A protein surface made of strands and short helices, with oily side chains lying among polar ones, poses a problem of fit: a binder has to cover the oily parts without stranding polar groups away from water. Here that surface belongs to the S1 motif domain of ribonuclease R from Chlamydia trachomatis serovar D, and the partner is an 80-residue helical minibinder. All structures and outcomes below are computed, not measured.

The target: ATLYKAFIITASPEGISFVLPEFCHEGFIPAAKLPQAYVLQTKIGLEELPEHLRPGAVISVQLASVTLLTQSIEWTLV

The starting binder: MSPAEIIRRIRELRERFGRNMSPEQRRIKIFLMIAYGYQGFDREAQERAYRRVLREHPGNRRLIREMGEFLLRFKEELAQ

This is the structural model for those sequences.
């Protein structure tokens, strides 16, 4: 599966939002779909997130699913 | 392009095309976005997807043209 470069806009207890330049798109990954460490780190405080999960960090994502009828796009963090 | 400029351009697309879309128009937007992203910089594949959307959605020619041109120009600027 193809990996796409993205960079994080916000990190919150609900999840991360990011931009995907190759898709001209702003995406989101819910906290439930992120590694367990993310959930624990957000309980301590957002400034305790590792640098690779903070705003401005570059991440790799995969396109998990597109459902056109519901207009939903699912991404996974790699 | 800088990350801030990329964010601004992506949000410009959202503001320009996103507030008053019908369900059909939103599906067109997602299809164009996925087709352009999935195809990378394969120009011929991108043009085939564009022509397909025009054929399947003839009542939305202006939207498809304007959004397609925006996406194509943005992708070209990223490649520089």
């Amino acid at each position: 599966a193809t990996l796409y470069k993205a960079f994080i806009i916000t990190a919150s207890p609900e999840g991360i939002s990011f931009v995907l330049p190759e898709f001209c798109h702003e995406g989101f990954i819910p906290a439930a779909k992120l590694p367990q460490a993310y959930v624990l780190q957000t309980k301590i405080g957002l400034e305790e997130l590792p640098e690779h999960l903070r705003p401005g960090a570059v991440i790799s994502v995969q396109l998990a699913s597109v459902t056109l009828l519901t207009q939903s796009i699912e991404w996974t963090l790699v | 392009m800088s990350p801030a400029e990329i964010i601004r351009r992506i949000r410009e697309l959202r503001e320009r095309f996103g507030r008053n879309m019908s369900p059909e128009q939103r599906r067109i937007k997602i299809f164009l976005m996925i087709a352009y992203g999935y195809q990378g910089f394969d120009r011929e594949a991108q043009e085939r997807a564009y022509r397909r959307v025009l054929r399947e959605h003839p009542g939305n020619r202006r939207l498809i043209r304007e959004m397609g041109e925006f996406l194509l120009r943005f992708k070209e600027e990223l490649a520089q």

Each mutant is made from the current lead, the best design so far, and compared with it.

The binder's G37, in helix 2, grazes target Y4, E22 and F23. Is this binder improved by G37N?

Prediction: It appears not; modelled binding worsens. The mutant has no reliable placement on the target. Glycine lacks a side chain, so asparagine may need room that isn't there.

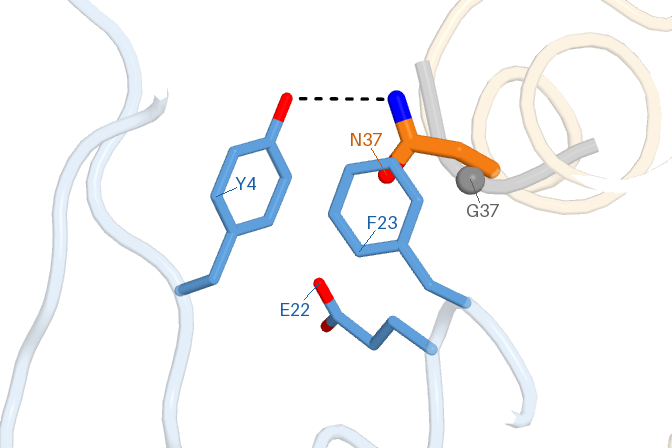
G37N beside target Y4, E22 and F23, with the old residue gray, the new one orange and the target's residues blue. Throughout, dashed lines are the polar contacts of just the one model drawn; the text follows the consensus of the predictions, so the two can differ.

Binder I34, also in helix 2, rests against target F23 and V66. Does I34W compromise recognition of the target?

Prediction: Yes, recognition is expected to suffer. No convincing bound arrangement emerges. Tryptophan is still hydrophobic, but its broad, rigid rings probably fit this patch less well than isoleucine.

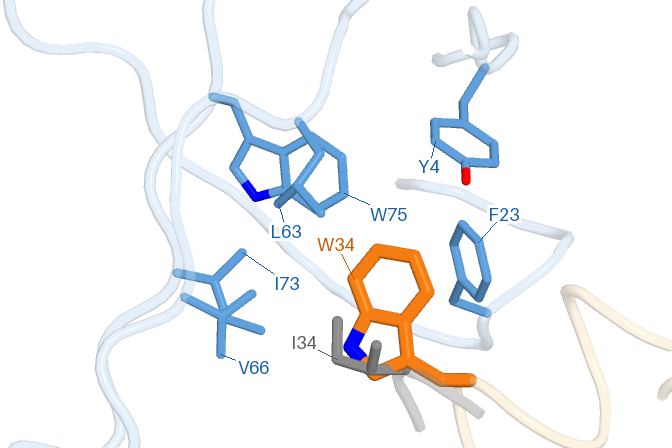
I34W among target Y4, F23, L63, V66, I73 and W75.

In helix 1, binder I7 lies against target F7 and V19. If I7R were made, would binding suffer?

Prediction: Yes, computed binding would suffer. The mutant's position is uncertain, but putting a charge against these oily residues would likely cost it hydration with little in return.

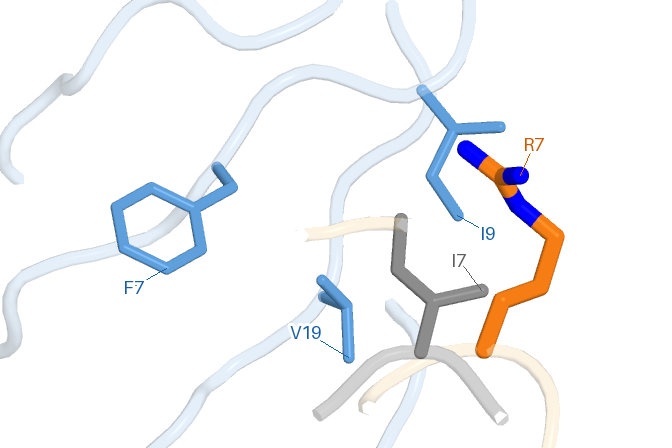
I7R near target F7, I9 and V19.

From helix 4, binder F74 covers target P21 and C24. Could F74N weaken the interaction?

Prediction: Yes, it likely weakens it. There is no dependable complex to inspect. A small polar amide is presumably a poor substitute for a ring covering nonpolar surface.

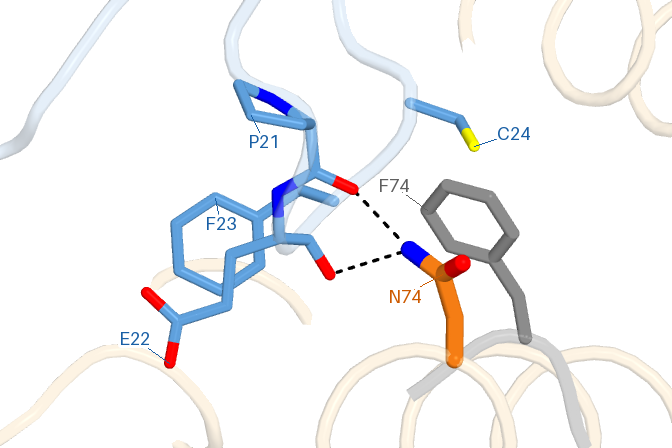
F74N with target P21, E22, F23 and C24.

Binder I30 in helix 2 meets target L68 and Q71, while binder F70 in helix 4 just brushes target C24. Is the binder improved by I30A+F70L?

Prediction: It appears not; modelled binding is far worse. No trustworthy arrangement results. Both swaps remove nonpolar bulk, which could loosen the interface or the binder's own fold, and their effects cannot be separated.

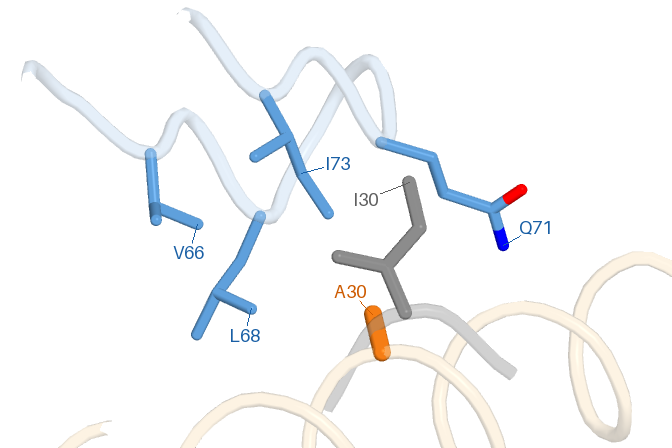
The I30A swap beside target V66, L68, Q71 and I73.

Binder Y36, in helix 2, makes only glancing contact with target E22. Does Y36I compromise recognition?

Prediction: No, predicted recognition improves greatly, and this mutant becomes the current lead. I36 has no consistent contact with the target, though binder F31 now leans on target L68. The swap may help the helices settle against the site, but the contacts alone do not explain so large a gain.

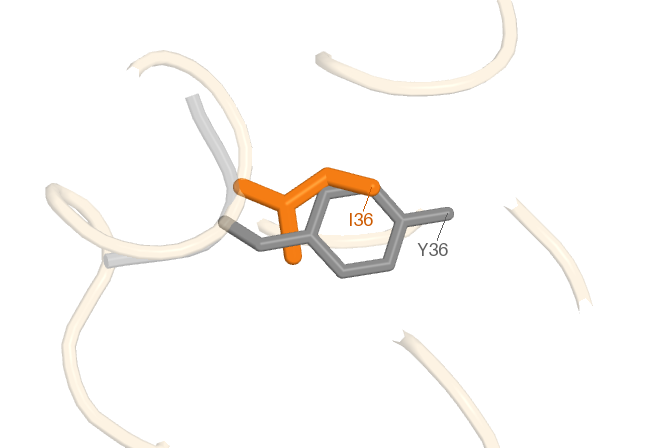
Y36I, with no target residue close enough to be drawn.

Binder P3 in helix 1 sits on target F7, and binder I34 on target F23 and V66. If P3V+I34E were made, would binding suffer?

Prediction: Yes, computed binding would suffer badly. The binder shifts, bringing V3 against target Y4, F23 and L63, and E34 against target L69. Binder I6 and I7 leave target F7, and binder R26 no longer rests on target Q71. A carboxylate avoiding an oily patch could drive the move, though P3V may contribute.

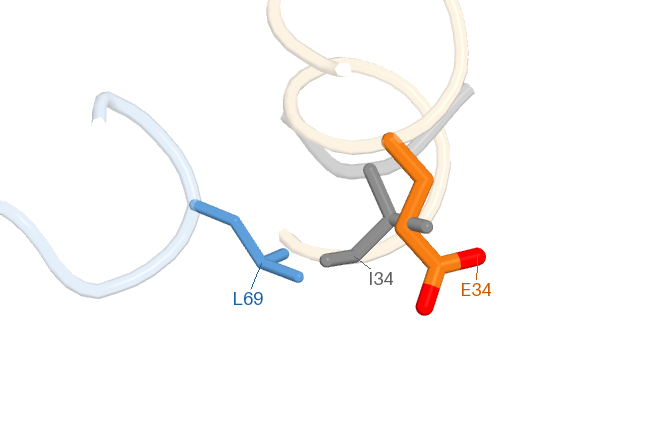
I34E near target L69, with the old binder laid onto the new pose.

In the current lead, F31 touches target L68, and I36 has no lasting target partner. Could F31E+I36L weaken the interaction?

Prediction: Unlikely; it is expected to strengthen it, and both swaps carry forward. E31 only skims target L68, as L36 does target E22. Elsewhere, binder I7, F41 and K75 gain contact with target I9, P21 and C24, respectively, while binder I6 loses target P21 and binder L13 loses target C24. This suggests a subtle resettling of the interface, for which neither swap can take sole credit.

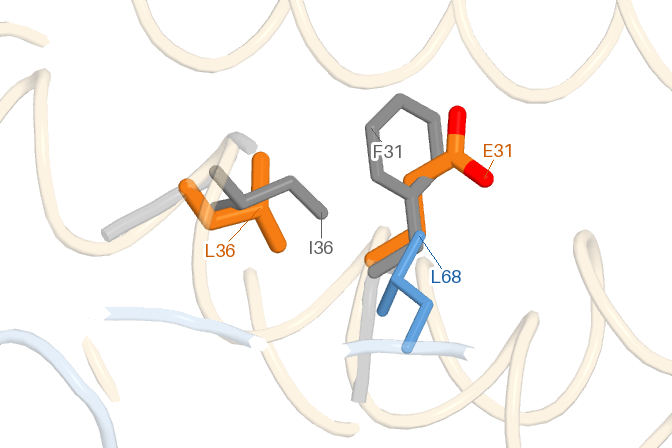
F31E+I36L with target L68.

Binder Y38, in helix 2, lies across target F23 and L63. Is the binder improved by Y38K?

Prediction: It appears so, and this mutant becomes the current lead. K38 keeps F23 but gives up L63. Binder E31 settles against target L68, while binder K75 loses its packing against target E22. Lysine may suit this spot because its hydrocarbon stem can lie along a ring while its charged tip stays in water.

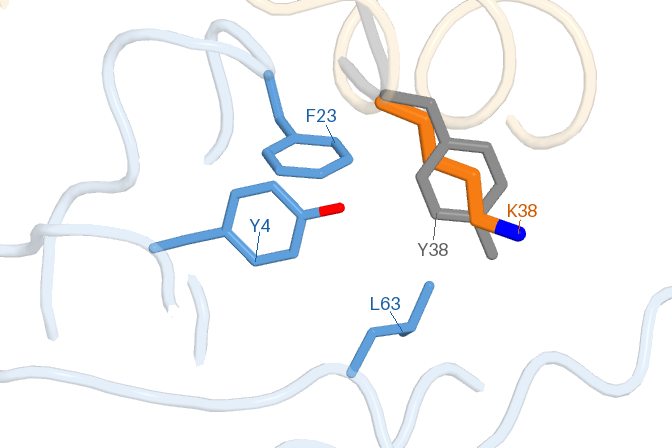
Y38K beside target Y4, F23 and L63.

Binder I34 now nestles among target F23, L63 and V66. Does I34N compromise recognition?

Prediction: Yes, modelled recognition is severely compromised. N34 hardly reaches those residues. Binder M33 loses target F23 and binder E31 loses target L68, although binder K75 regains its packing with target E22. Together with the tryptophan and glutamate mutants, this suggests that position 34 needs both nonpolar chemistry and moderate size.

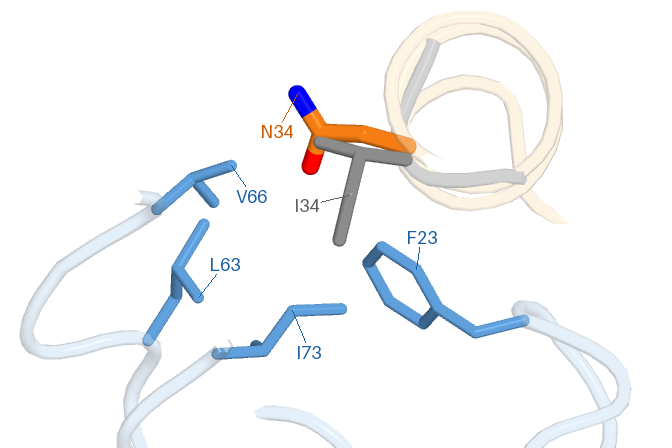
I34N among target F23, L63, V66 and I73.

Binder L71, in helix 4, touches target C24. If L71I were made, would binding suffer?

Prediction: No, computed binding would hold about steady, and the current lead stays. I71 still meets C24. Binder F74 and K75 gain packing with target P21 and E22, respectively, while binder E31 loses target L68. The location of the side chain's branch seems to matter little here.

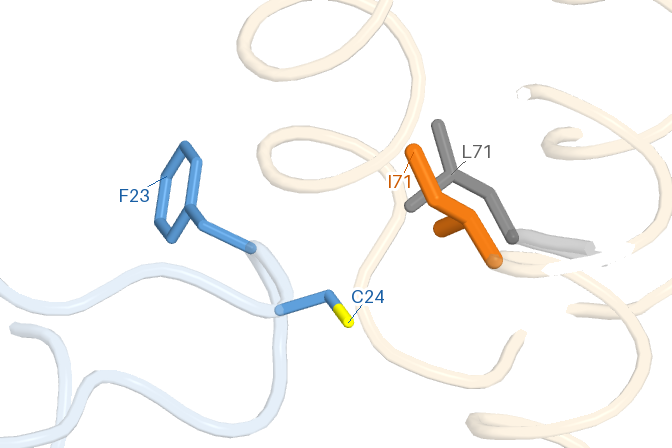
L71I next to target F23 and C24.

In helix 2, binder M33 presses against target F23 and H25, while G37 lightly touches target Y4, E22 and F23. Could M33Y+G37Y weaken the interaction?

Prediction: Yes, it likely weakens it a great deal. The mutant cannot be placed with confidence. Large rings one helical turn apart could prop the helix away from the target, though either swap might be responsible.

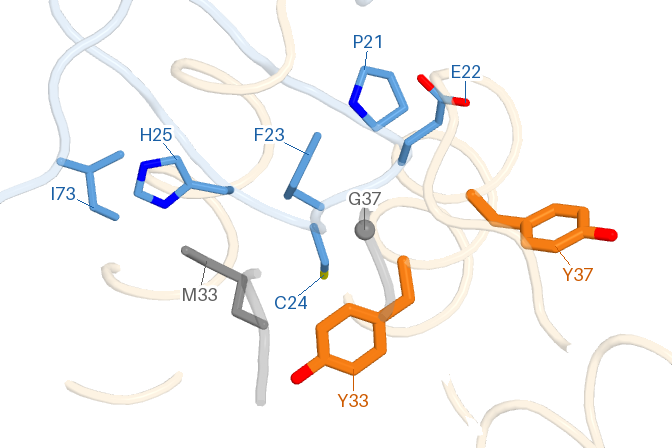
M33Y+G37Y laid onto the earlier design's pose, near target residues including E22, F23 and H25.

Is the binder improved by M33L alone, replacing the methionine that meets target F23 and H25?

Prediction: It appears not; modelled binding worsens sharply. Again, no reliable complex emerges. Leucine is similarly oily and similar in size, so shape is the likely issue: methionine's flexible, unbranched chain may follow the target's rings in a way that leucine and tyrosine cannot.

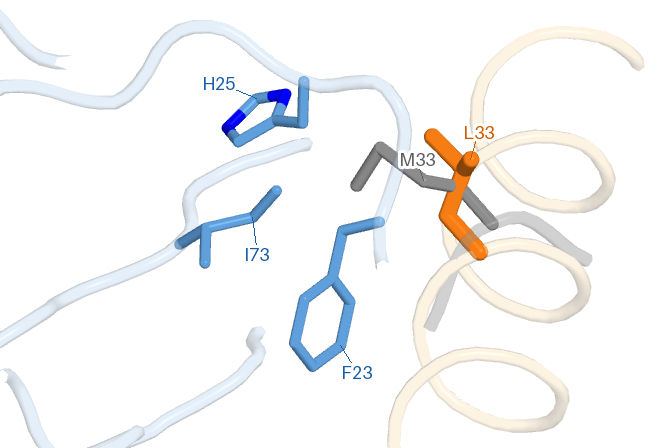
M33L laid onto the earlier design's pose, beside target F23, H25 and I73.

In helix 1, binder P3 contacts target F7, and binder I10 contacts target V19, C24 and H25. Does P3E+I10L compromise recognition?

Prediction: No, predicted recognition is essentially unaffected, and neither swap is kept. Both new residues retain the old partners. Leucine plausibly supplies the same oily surface as isoleucine, while glutamate near the helix's start may touch F7 with its charge still exposed.

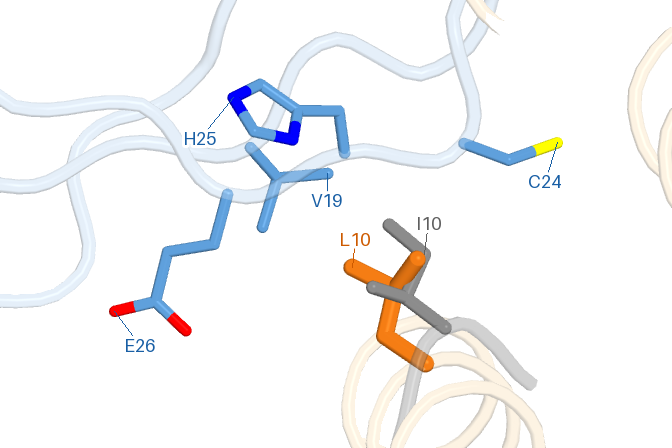
The I10L swap with target V19, C24, H25 and E26.

Binder G37 still sits just within reach of target Y4, E22 and F23. If G37S were made, would binding suffer?

Prediction: Yes, computed binding would suffer greatly. S37 forms a hydrogen bond to the backbone of target E22 and presses on target F23, but binder K38 loses its contact with F23. A new hydrogen bond need not be a net gain. As with asparagine and tyrosine here, the likely trouble is crowding where the helix approaches the target closely.

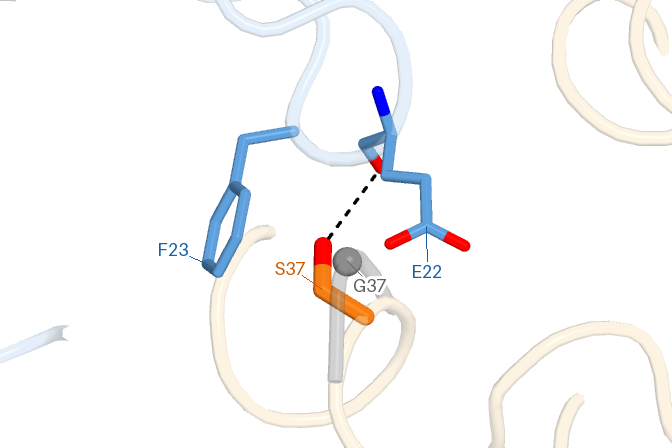
G37S beside target E22 and F23.

Binder P3 leans on target F7, and binder L71 on target C24. Could P3A+L71V weaken the interaction?

Prediction: Unlikely; it is expected to stay similar, so the current lead is unchanged. A3 and V71 keep those partners. As with L71I, binder F74 and K75 gain packing with target P21 and E22, and binder E31 loses target L68. Smaller nonpolar residues apparently suffice at both positions.

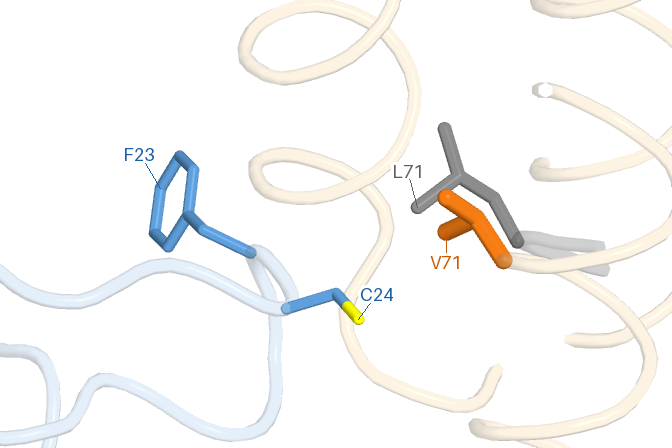
The L71V swap near target F23 and C24.

The best design of the series is the lead established by Y38K. It differs from the start by F31E+Y36L+Y38K, is predicted to bind far better, and has a confidently modelled interface.

Its sequence: MSPAEIIRRIRELRERFGRNMSPEQRRIKIELMIALGKQGFDREAQERAYRRVLREHPGNRRLIREMGEFLLRFKEELAQ

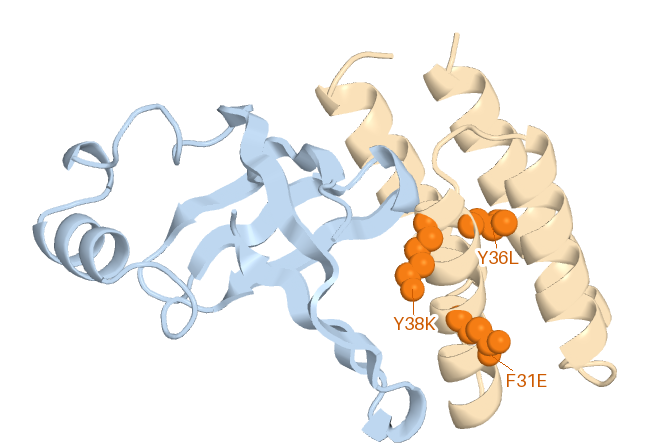
The whole final complex, with the target pale blue, the binder pale orange and side chains that differ from the start as orange spheres.

For this target, the predictions favor a closely fitted nonpolar face. Binder helix 2 wants flexible methionine at 33 against target F23 and H25, a medium-sized hydrophobe such as isoleucine at 34 against target F23, L63 and V66, and glycine at 37. Its I30 covers target L68, Q71 and I73, though it is tested only in a pair. On the flanking helices, the predictions favor oily I7 against target F7 and V19, and aromatic F74 by target C24. The final model also has a salt bridge from binder R14 to target E26 and a hydrogen bond from binder K75 to the backbone of target E22, neither tested directly.

Binder positions 3, 10 and 71 appear more forgiving, although only aliphatic residues are tried at 10 and 71. Lysine is preferred to tyrosine at 38, and an aliphatic residue to tyrosine at 36, with L36 and E31 favored as a pair. What the predictions discourage is charge at 7, polar residues at 34 or 74, a bulky ring at 34, branching at 33, and even a small side chain at 37.